A minibinder against a Helicobacter tRNA ligase C-terminal domain

A phenylalanine in a loop near the N terminus marked the binding site on the target, a His/Gly/Thr/Pro-type tRNA ligase C-terminal domain-containing protein from Helicobacter. Around it lay a mixed surface of hydrocarbon side chains, charged groups and accessible backbone.

Target sequence: NMNIFEVVIIISNIKDSAQSEYARQIYEKLKQEGIDVLLDERDERFGAKMKDFELLGFNHALIVGKGLNEGKIEFIKREGLERQEMPSADKDVLVAQILESIK

Starting minibinder, 93 residues: GKSIPELVIEFLENIHKMSEKEIIKRQQEVMLQIKQRGKKMSLKEKEKIKKEIETIIEEYIKKRPELKKYKSAMGFLPYTVMNASGNVNNPNQ

The predicted pose of the binder on its target:
Amino acid sequence: NMNIFEVVIIISNIKDSAQSEYARQIYEKLKQEGIDVLLDERDERFGAKMKDFELLGFNHALIVGKGLNEGKIEFIKREGLERQEMPSADKDVLVAQILESIK
Amino acid sequence: GKSIPELVIEFLENIHKMSEKEIIKRQQEVMLQIKQRGKKMSLKEKEKIKKEIETIIEEYIKKRPELKKYKSAMGFLPYTVMNASGNVNNPNQ
Repeated sequence: NMNIFEVVIIISNIKDSAQSEYARQIYEKLKQEGIDVLLDERDERFGAKMKDFELLGFNHALIVGKGLNEGKIEFIKREGLERQEMPSADKDVLVAQILESIK
Repeated sequence: GKSIPELVIEFLENIHKMSEKEIIKRQQEVMLQIKQRGKKMSLKEKEKIKKEIETIIEEYIKKRPELKKYKSAMGFLPYTVMNASGNVNNPNQ
């Protein structure tokens, strides 16, 4: 069990300013809620970031990718192998959904 | 106590003696220490430490190519200090 960071935010393409900016905004909101969050803003391929997340046993990921253009973000709960899409338009609603899901 | 670079070096030096589960656990322990110390660092200090960790990892991968399969996962070590919460990183701090 990896307790050091409760949520890892993965930016699929850090050169996409919409993805990077949105991810940073959610990062700050989660930190304001007292969540230990890691923002994976490395200039690495998405697949490599996902491998790192899985290898290190982190429990929750928020993936900010191309789905943002369609108002969608992917949330992964590693325990139980759960994936769900979350609406991205209202950041406070998204954060509330994340907080409920990590409990 | 050991400095953050020394903790990372010790981890990398012993990785060949560990099972995959032991590697994950030790990396988690090192990340926790980096996070706790990073809470007290300015942004400039965090950036310096991040770069030192990156350099160490690259040097060890060159010396021991078998560690290459762990290179991506070890990439979180430098970012742990940058993501340590609790400290304001403005020059006034």

All structures and outcomes here reflect a computed view of the interface, and none was measured in a laboratory.

The starting binder met the target with two helices. From helix 2, I24, Q27, Q28 and L32 covered target M2, I4, L55 and L56, while K35 formed a salt bridge with target D36. From helix 4, S72 hydrogen-bonded to target D52, F76 lay against target L38 and L56, Y79 rested on target E41 and R42, and T80 and N83 met the loop phenylalanine, F5. Each mutant was made from the best design so far and compared with it.

1. For this binder, F76->M was predicted to help binding. The phenylalanine on helix 4 had touched target V8, L38, D40, D52, L56 and F58. Methionine kept L38, L56 and F58, added R42 and gave up V8 and the aspartates. A flexible chain may have suited this acid-edged hydrophobic patch better than a ring. The replacement was kept.

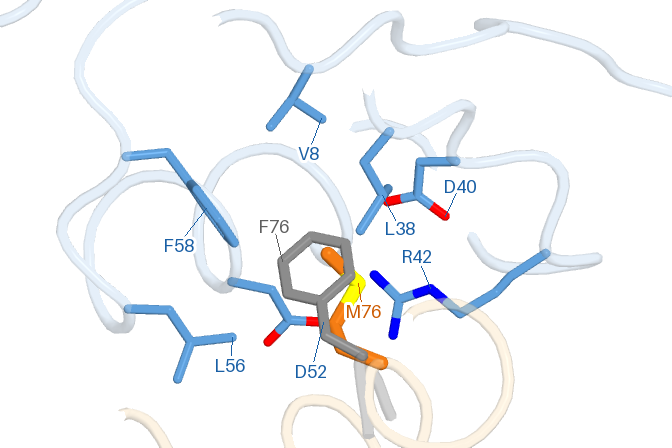
F76->M among target L38, R42, L56 and F58, with the old side chain gray, the new one orange and target residues blue. Throughout, dashed lines are the polar contacts of just the one model drawn; the text follows the consensus of the predictions, so the two can differ.

2. The mutant assessed next combined M31->L, K69->D and N83->S, and its predicted binding was far weaker than that of the best design so far. On helix 2, residue 31 exchanged target I4 for M2 and L56, while residue 69 on helix 4 made no lasting contact in either form. Serine at 83 retained the hydrogen bond to the target L39 backbone but lost the one to Y27. That loss may have mattered, although the replacements were not separated.

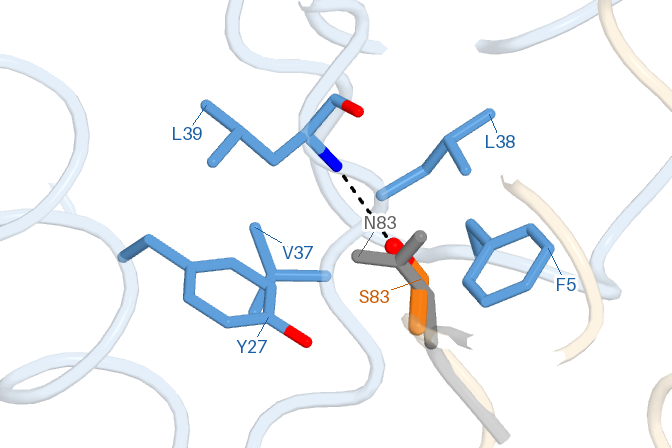
N83->S beside target F5, Y27, L38 and L39.

3. In the prediction, the M31->W mutant seemed to bind far less strongly than the best design so far. Methionine had rested on target I4, whereas tryptophan could not be placed reliably. Its rigid indole may have been too bulky for the space.

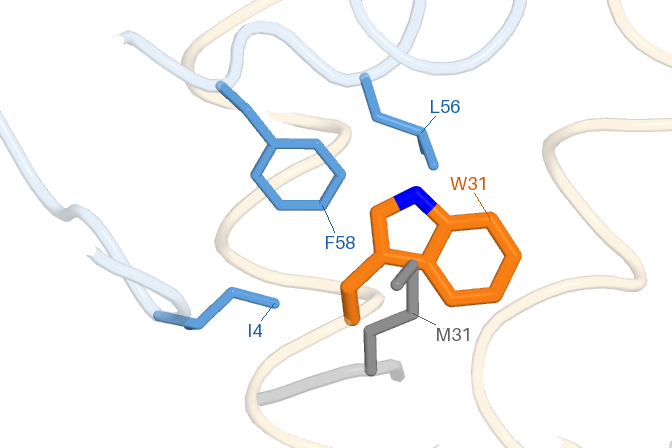
M31->W near target I4, L56 and F58.

4. M76->I helped this binder's computed binding and was carried forward. Isoleucine held on to target L38, R42 and L56 but released F58, which binder M31 now reached. The compact, branched side chain perhaps let the two helices share the hydrophobic patch more comfortably.

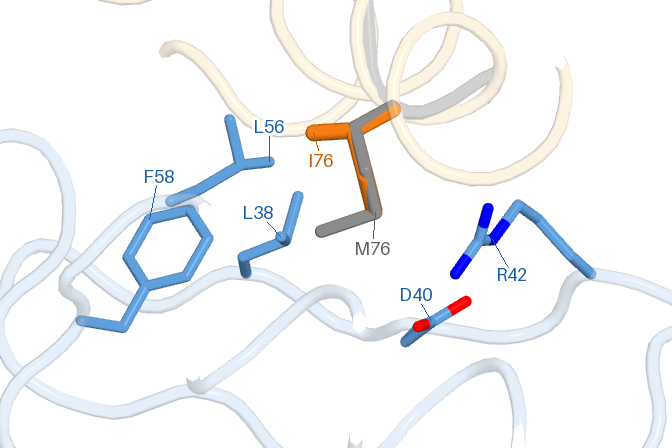
M76->I with target L38, R42, L56 and F58.

5. For the I76->H mutant, modelled binding was far weaker than that of the best design so far. Histidine kept the isoleucine's partners and added target D40, while binder M31 lost target F58. A polar ring among leucines probably paid a price for shedding water, with no hydrogen bond to the target in return.

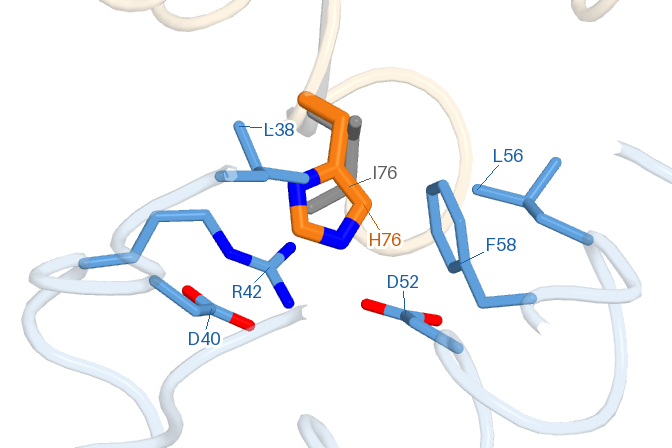
I76->H among target L38, D40, R42 and L56.

6. The M31->E mutant appeared, as modelled, to bind less strongly than the best design so far. Methionine had lain against target F58, but glutamate only grazed I4, L56 and F58, and binder Q27 lost its contact with target L56. A carboxylate was presumably a poor match for these nonpolar neighbors.

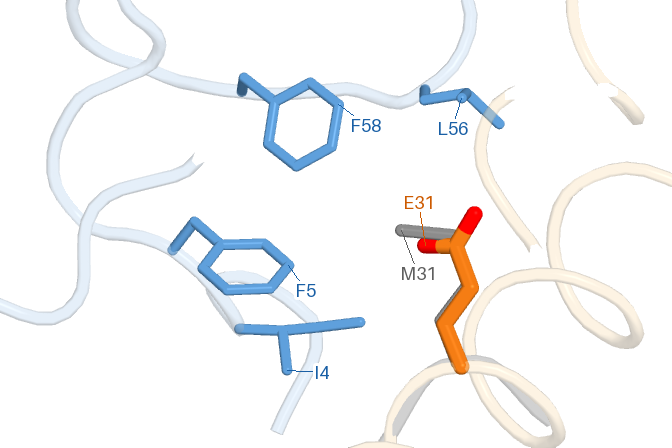
M31->E near target I4, F5, L56 and F58.

7. For this binder, T80->V was predicted to aid binding, and it was retained. Both side chains reached from helix 4 to target F5. Valine has nearly the shape of threonine, with a methyl in place of the hydroxyl, so the gain plausibly came from offering the ring a wholly nonpolar surface.

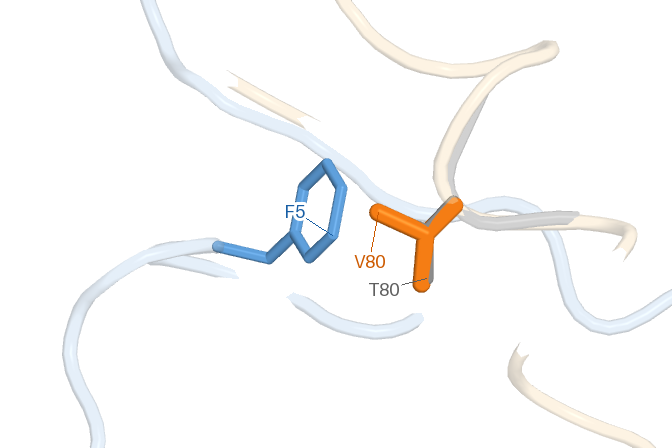
T80->V beside target F5.

8. The next mutant carried M31->V, and its computed binding fell far below that of the best design so far. Methionine by now spanned target M2, I4 and F58, of which valine reached only I4. Binder I76 picked up F58, but binder Q28 lost its hydrogen bond to the target L56 backbone. Hydrophobicity without reach was apparently not enough.

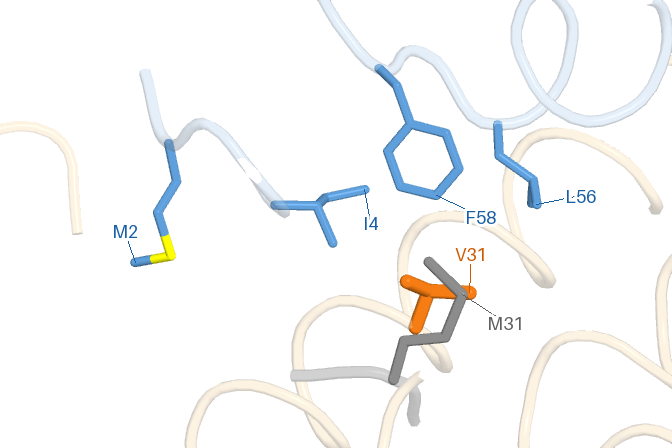
M31->V with target M2, I4, L56 and F58.

9. It seemed from the prediction that the S72->E mutant bound far less strongly than the best design so far. The serine on helix 4 had made a hydrogen bond to target D52 and a backbone hydrogen bond to R42. Glutamate lost both and brought its negative charge close to target E44, probably causing repulsion. Among other shifts, binder A73 lost its backbone hydrogen bond to D52.

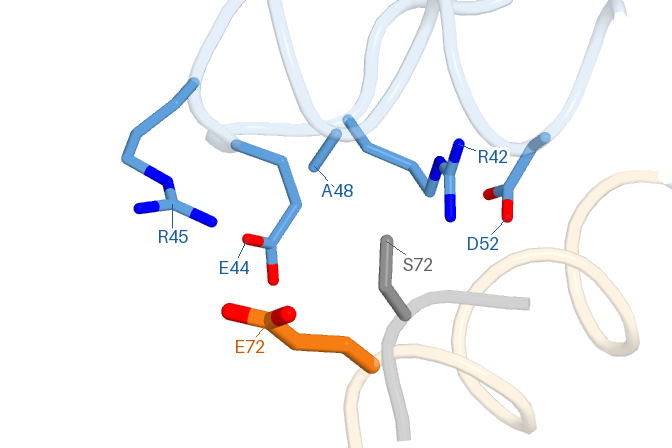
S72->E near target R42, E44 and D52.

10. Together, M31->Q, V88->S and N90->H were predicted to hinder binding greatly. Glutamine kept target I4 but lost M2 and F58, although binder E29 now touched M2. The new loop residues at 88 and 90 merely brushed target E28. A polar residue at 31 was a plausible cause, but its share could not be isolated.

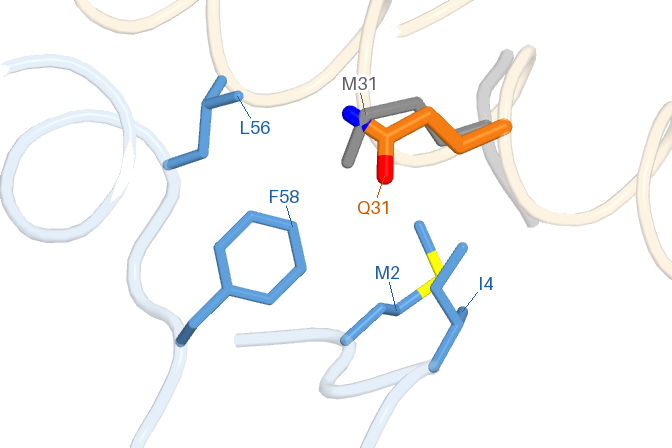
M31->Q among target M2, I4, L56 and F58.

11. With K35->M, S72->W and N83->Q combined, modelled binding was far weaker than that of the best design so far. The original residues had supplied the salt bridge to target D36 and hydrogen bonds to I4, R42, D52, Y27 and L39. None of the new side chains had a dependable modelled position, so the loss could not be assigned to any one of them.

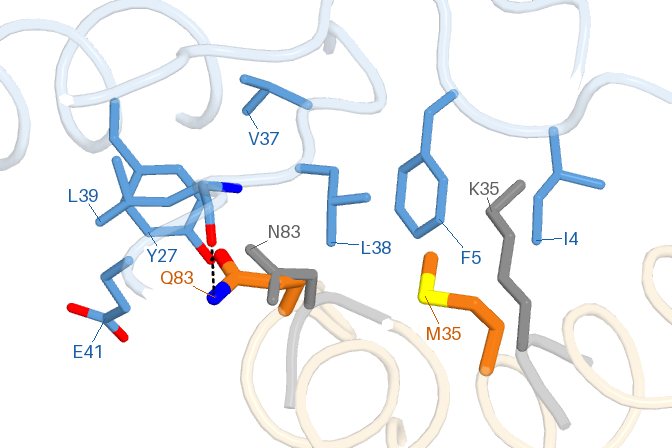
N83->Q and K35->M with target I4, F5, Y27 and L39.

12. The L32->N mutant seemed, by computation, to bind about as strongly as the best design so far. Asparagine on helix 2 lay against target I4 as leucine had, suggesting that this contact did not demand a hydrocarbon. Leucine stayed in the design.

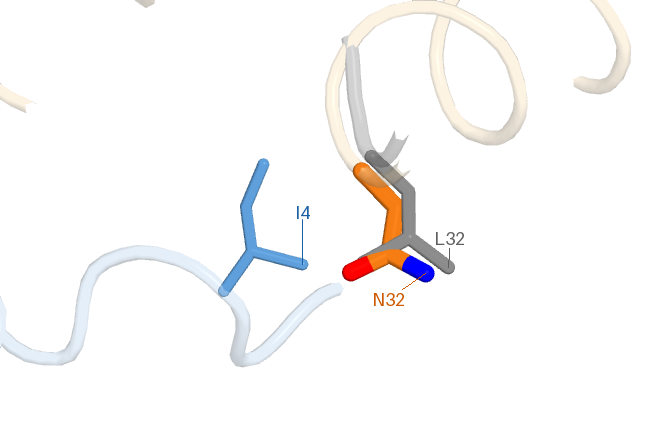
L32->N beside target I4.

13. For this binder, N83->W greatly hindered predicted binding. Tryptophan kept the hydrogen bond to the target L39 backbone and spread over Y27, L38, L39 and E41, but lost the F5 contact and the hydrogen bond to Y27. The larger surface apparently could not replace the close polar fit of asparagine.

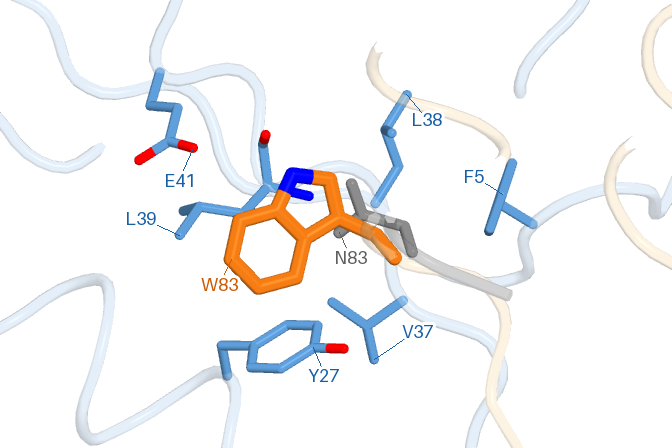
N83->W among target F5, Y27, L39 and E41.

14. When E20->W was assessed, its expected binding was on par with that of the best design so far. Glutamate on helix 2 had only skimmed target L55. Tryptophan settled against it, and binder M31 gained target L56. The added contact may have been too peripheral to matter, and the replacement was not kept.

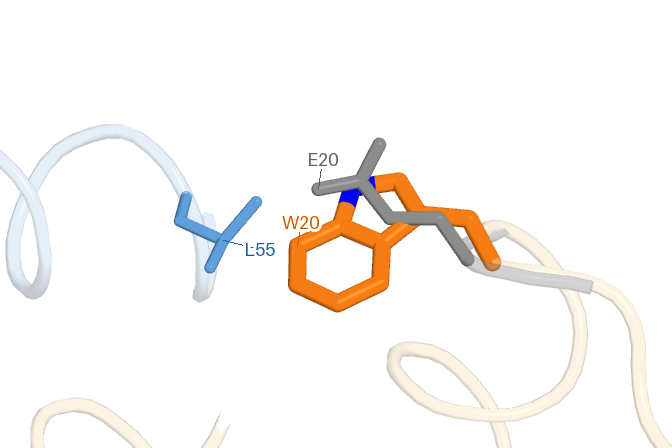
E20->W beside target L55.

15. As modelled, the N83->V mutant appeared to bind far less strongly than the best design so far. Valine, whose side chain cannot hydrogen-bond, touched only target F5, and the bonds from this position to Y27 and L39 disappeared. Binder I76 also lost target L38. A new backbone hydrogen bond between binder M82 and target Y27 evidently did not compensate.

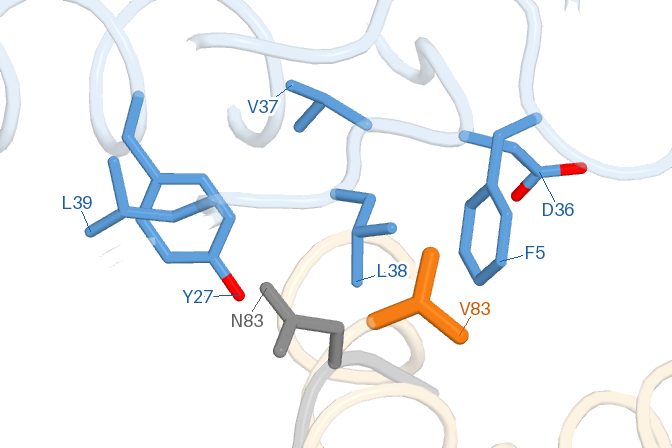
N83->V near target F5, Y27, L38 and L39.

16. In combination, I15->M, R37->K and A73->H were predicted to help binding, and all were carried forward. Residues 15 on helix 1 and 37 on helix 2 had no persistent target contact before or after. On helix 4, histidine kept alanine's backbone hydrogen bond to target D52 and added packing against D52, L55 and L56, while binder M31 gained L56. This made H73 the likeliest contributor, though it was never tested alone.

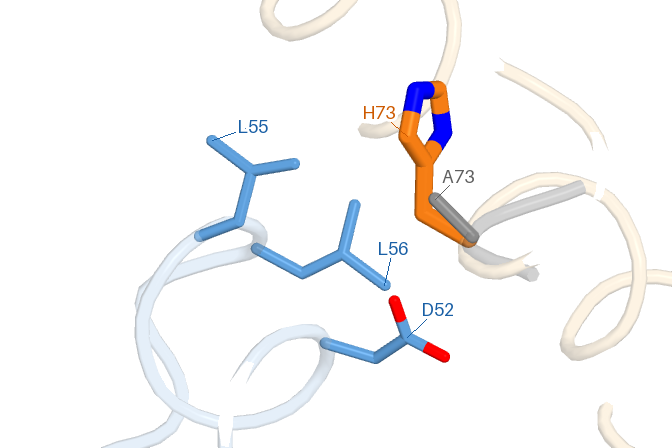
A73->H with target D52, L55 and L56.

17. For the V80->L mutant, computed binding was far weaker than that of the best design so far. Leucine still met target F5, but binder M31 lost target M2 and binder I76 lost target L38. The longer side chain may have wedged the surfaces apart where the smaller threonine and valine had fitted.

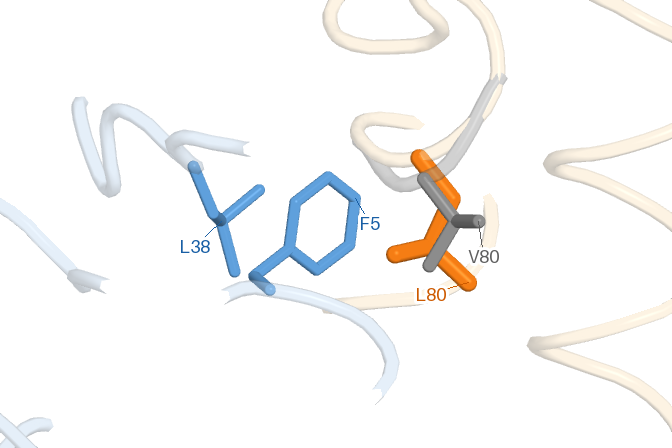
V80->L beside target F5 and L38.

The best design overall was mutant 16, which differed from the start by I15->M, R37->K, A73->H, F76->I and T80->V. Its predicted binding was far better than that of the starting design, and its interface was modelled with confidence.

Final sequence: GKSIPELVIEFLENMHKMSEKEIIKRQQEVMLQIKQKGKKMSLKEKEKIKKEIETIIEEYIKKRPELKKYKSHMGILPYVVMNASGNVNNPNQ

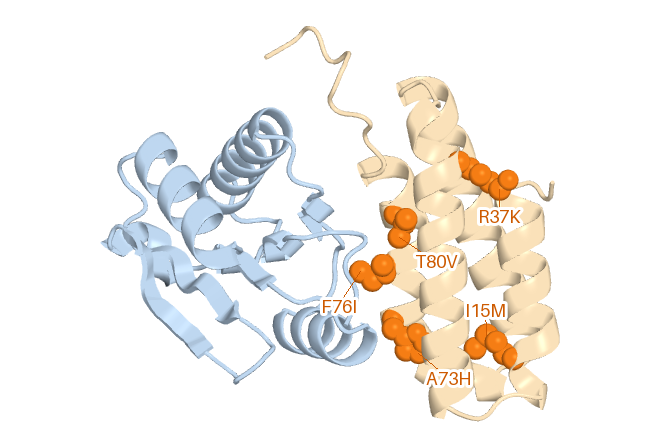
The final complex, with the target pale blue, the binder pale orange and the side chains that differ from the start as orange spheres.

The predictions favored a binder that covered this target's hydrophobic surface with aliphatic side chains of particular sizes. At binder position 76, facing target L38, R42 and L56, isoleucine did better than methionine or either ring. At 80, valine suited target F5 better than polar threonine or longer leucine. At 31, flexible methionine bridged target M2, I4, L56 and F58, and shorter, bulkier or charged replacements all fared worse.

The predictions also favored keeping the polar anchors around that surface: asparagine at 83 for target Y27 and the L39 backbone, and serine at 72 for target D52. Every replacement at 83 fared far worse, as did an acid at 72 near target E44. The best design retained the salt bridge from binder K35 to target D36 and the hydrogen bond from binder Q28 to the target L56 backbone, and laid H73 over target D52, L55 and L56, although none of these was tested separately. Binder positions 20 and 32 tolerated the replacements tried. What the predictions discouraged was charge or excess bulk on the hydrophobic patch, and trading a well-placed hydrogen bond for more surface.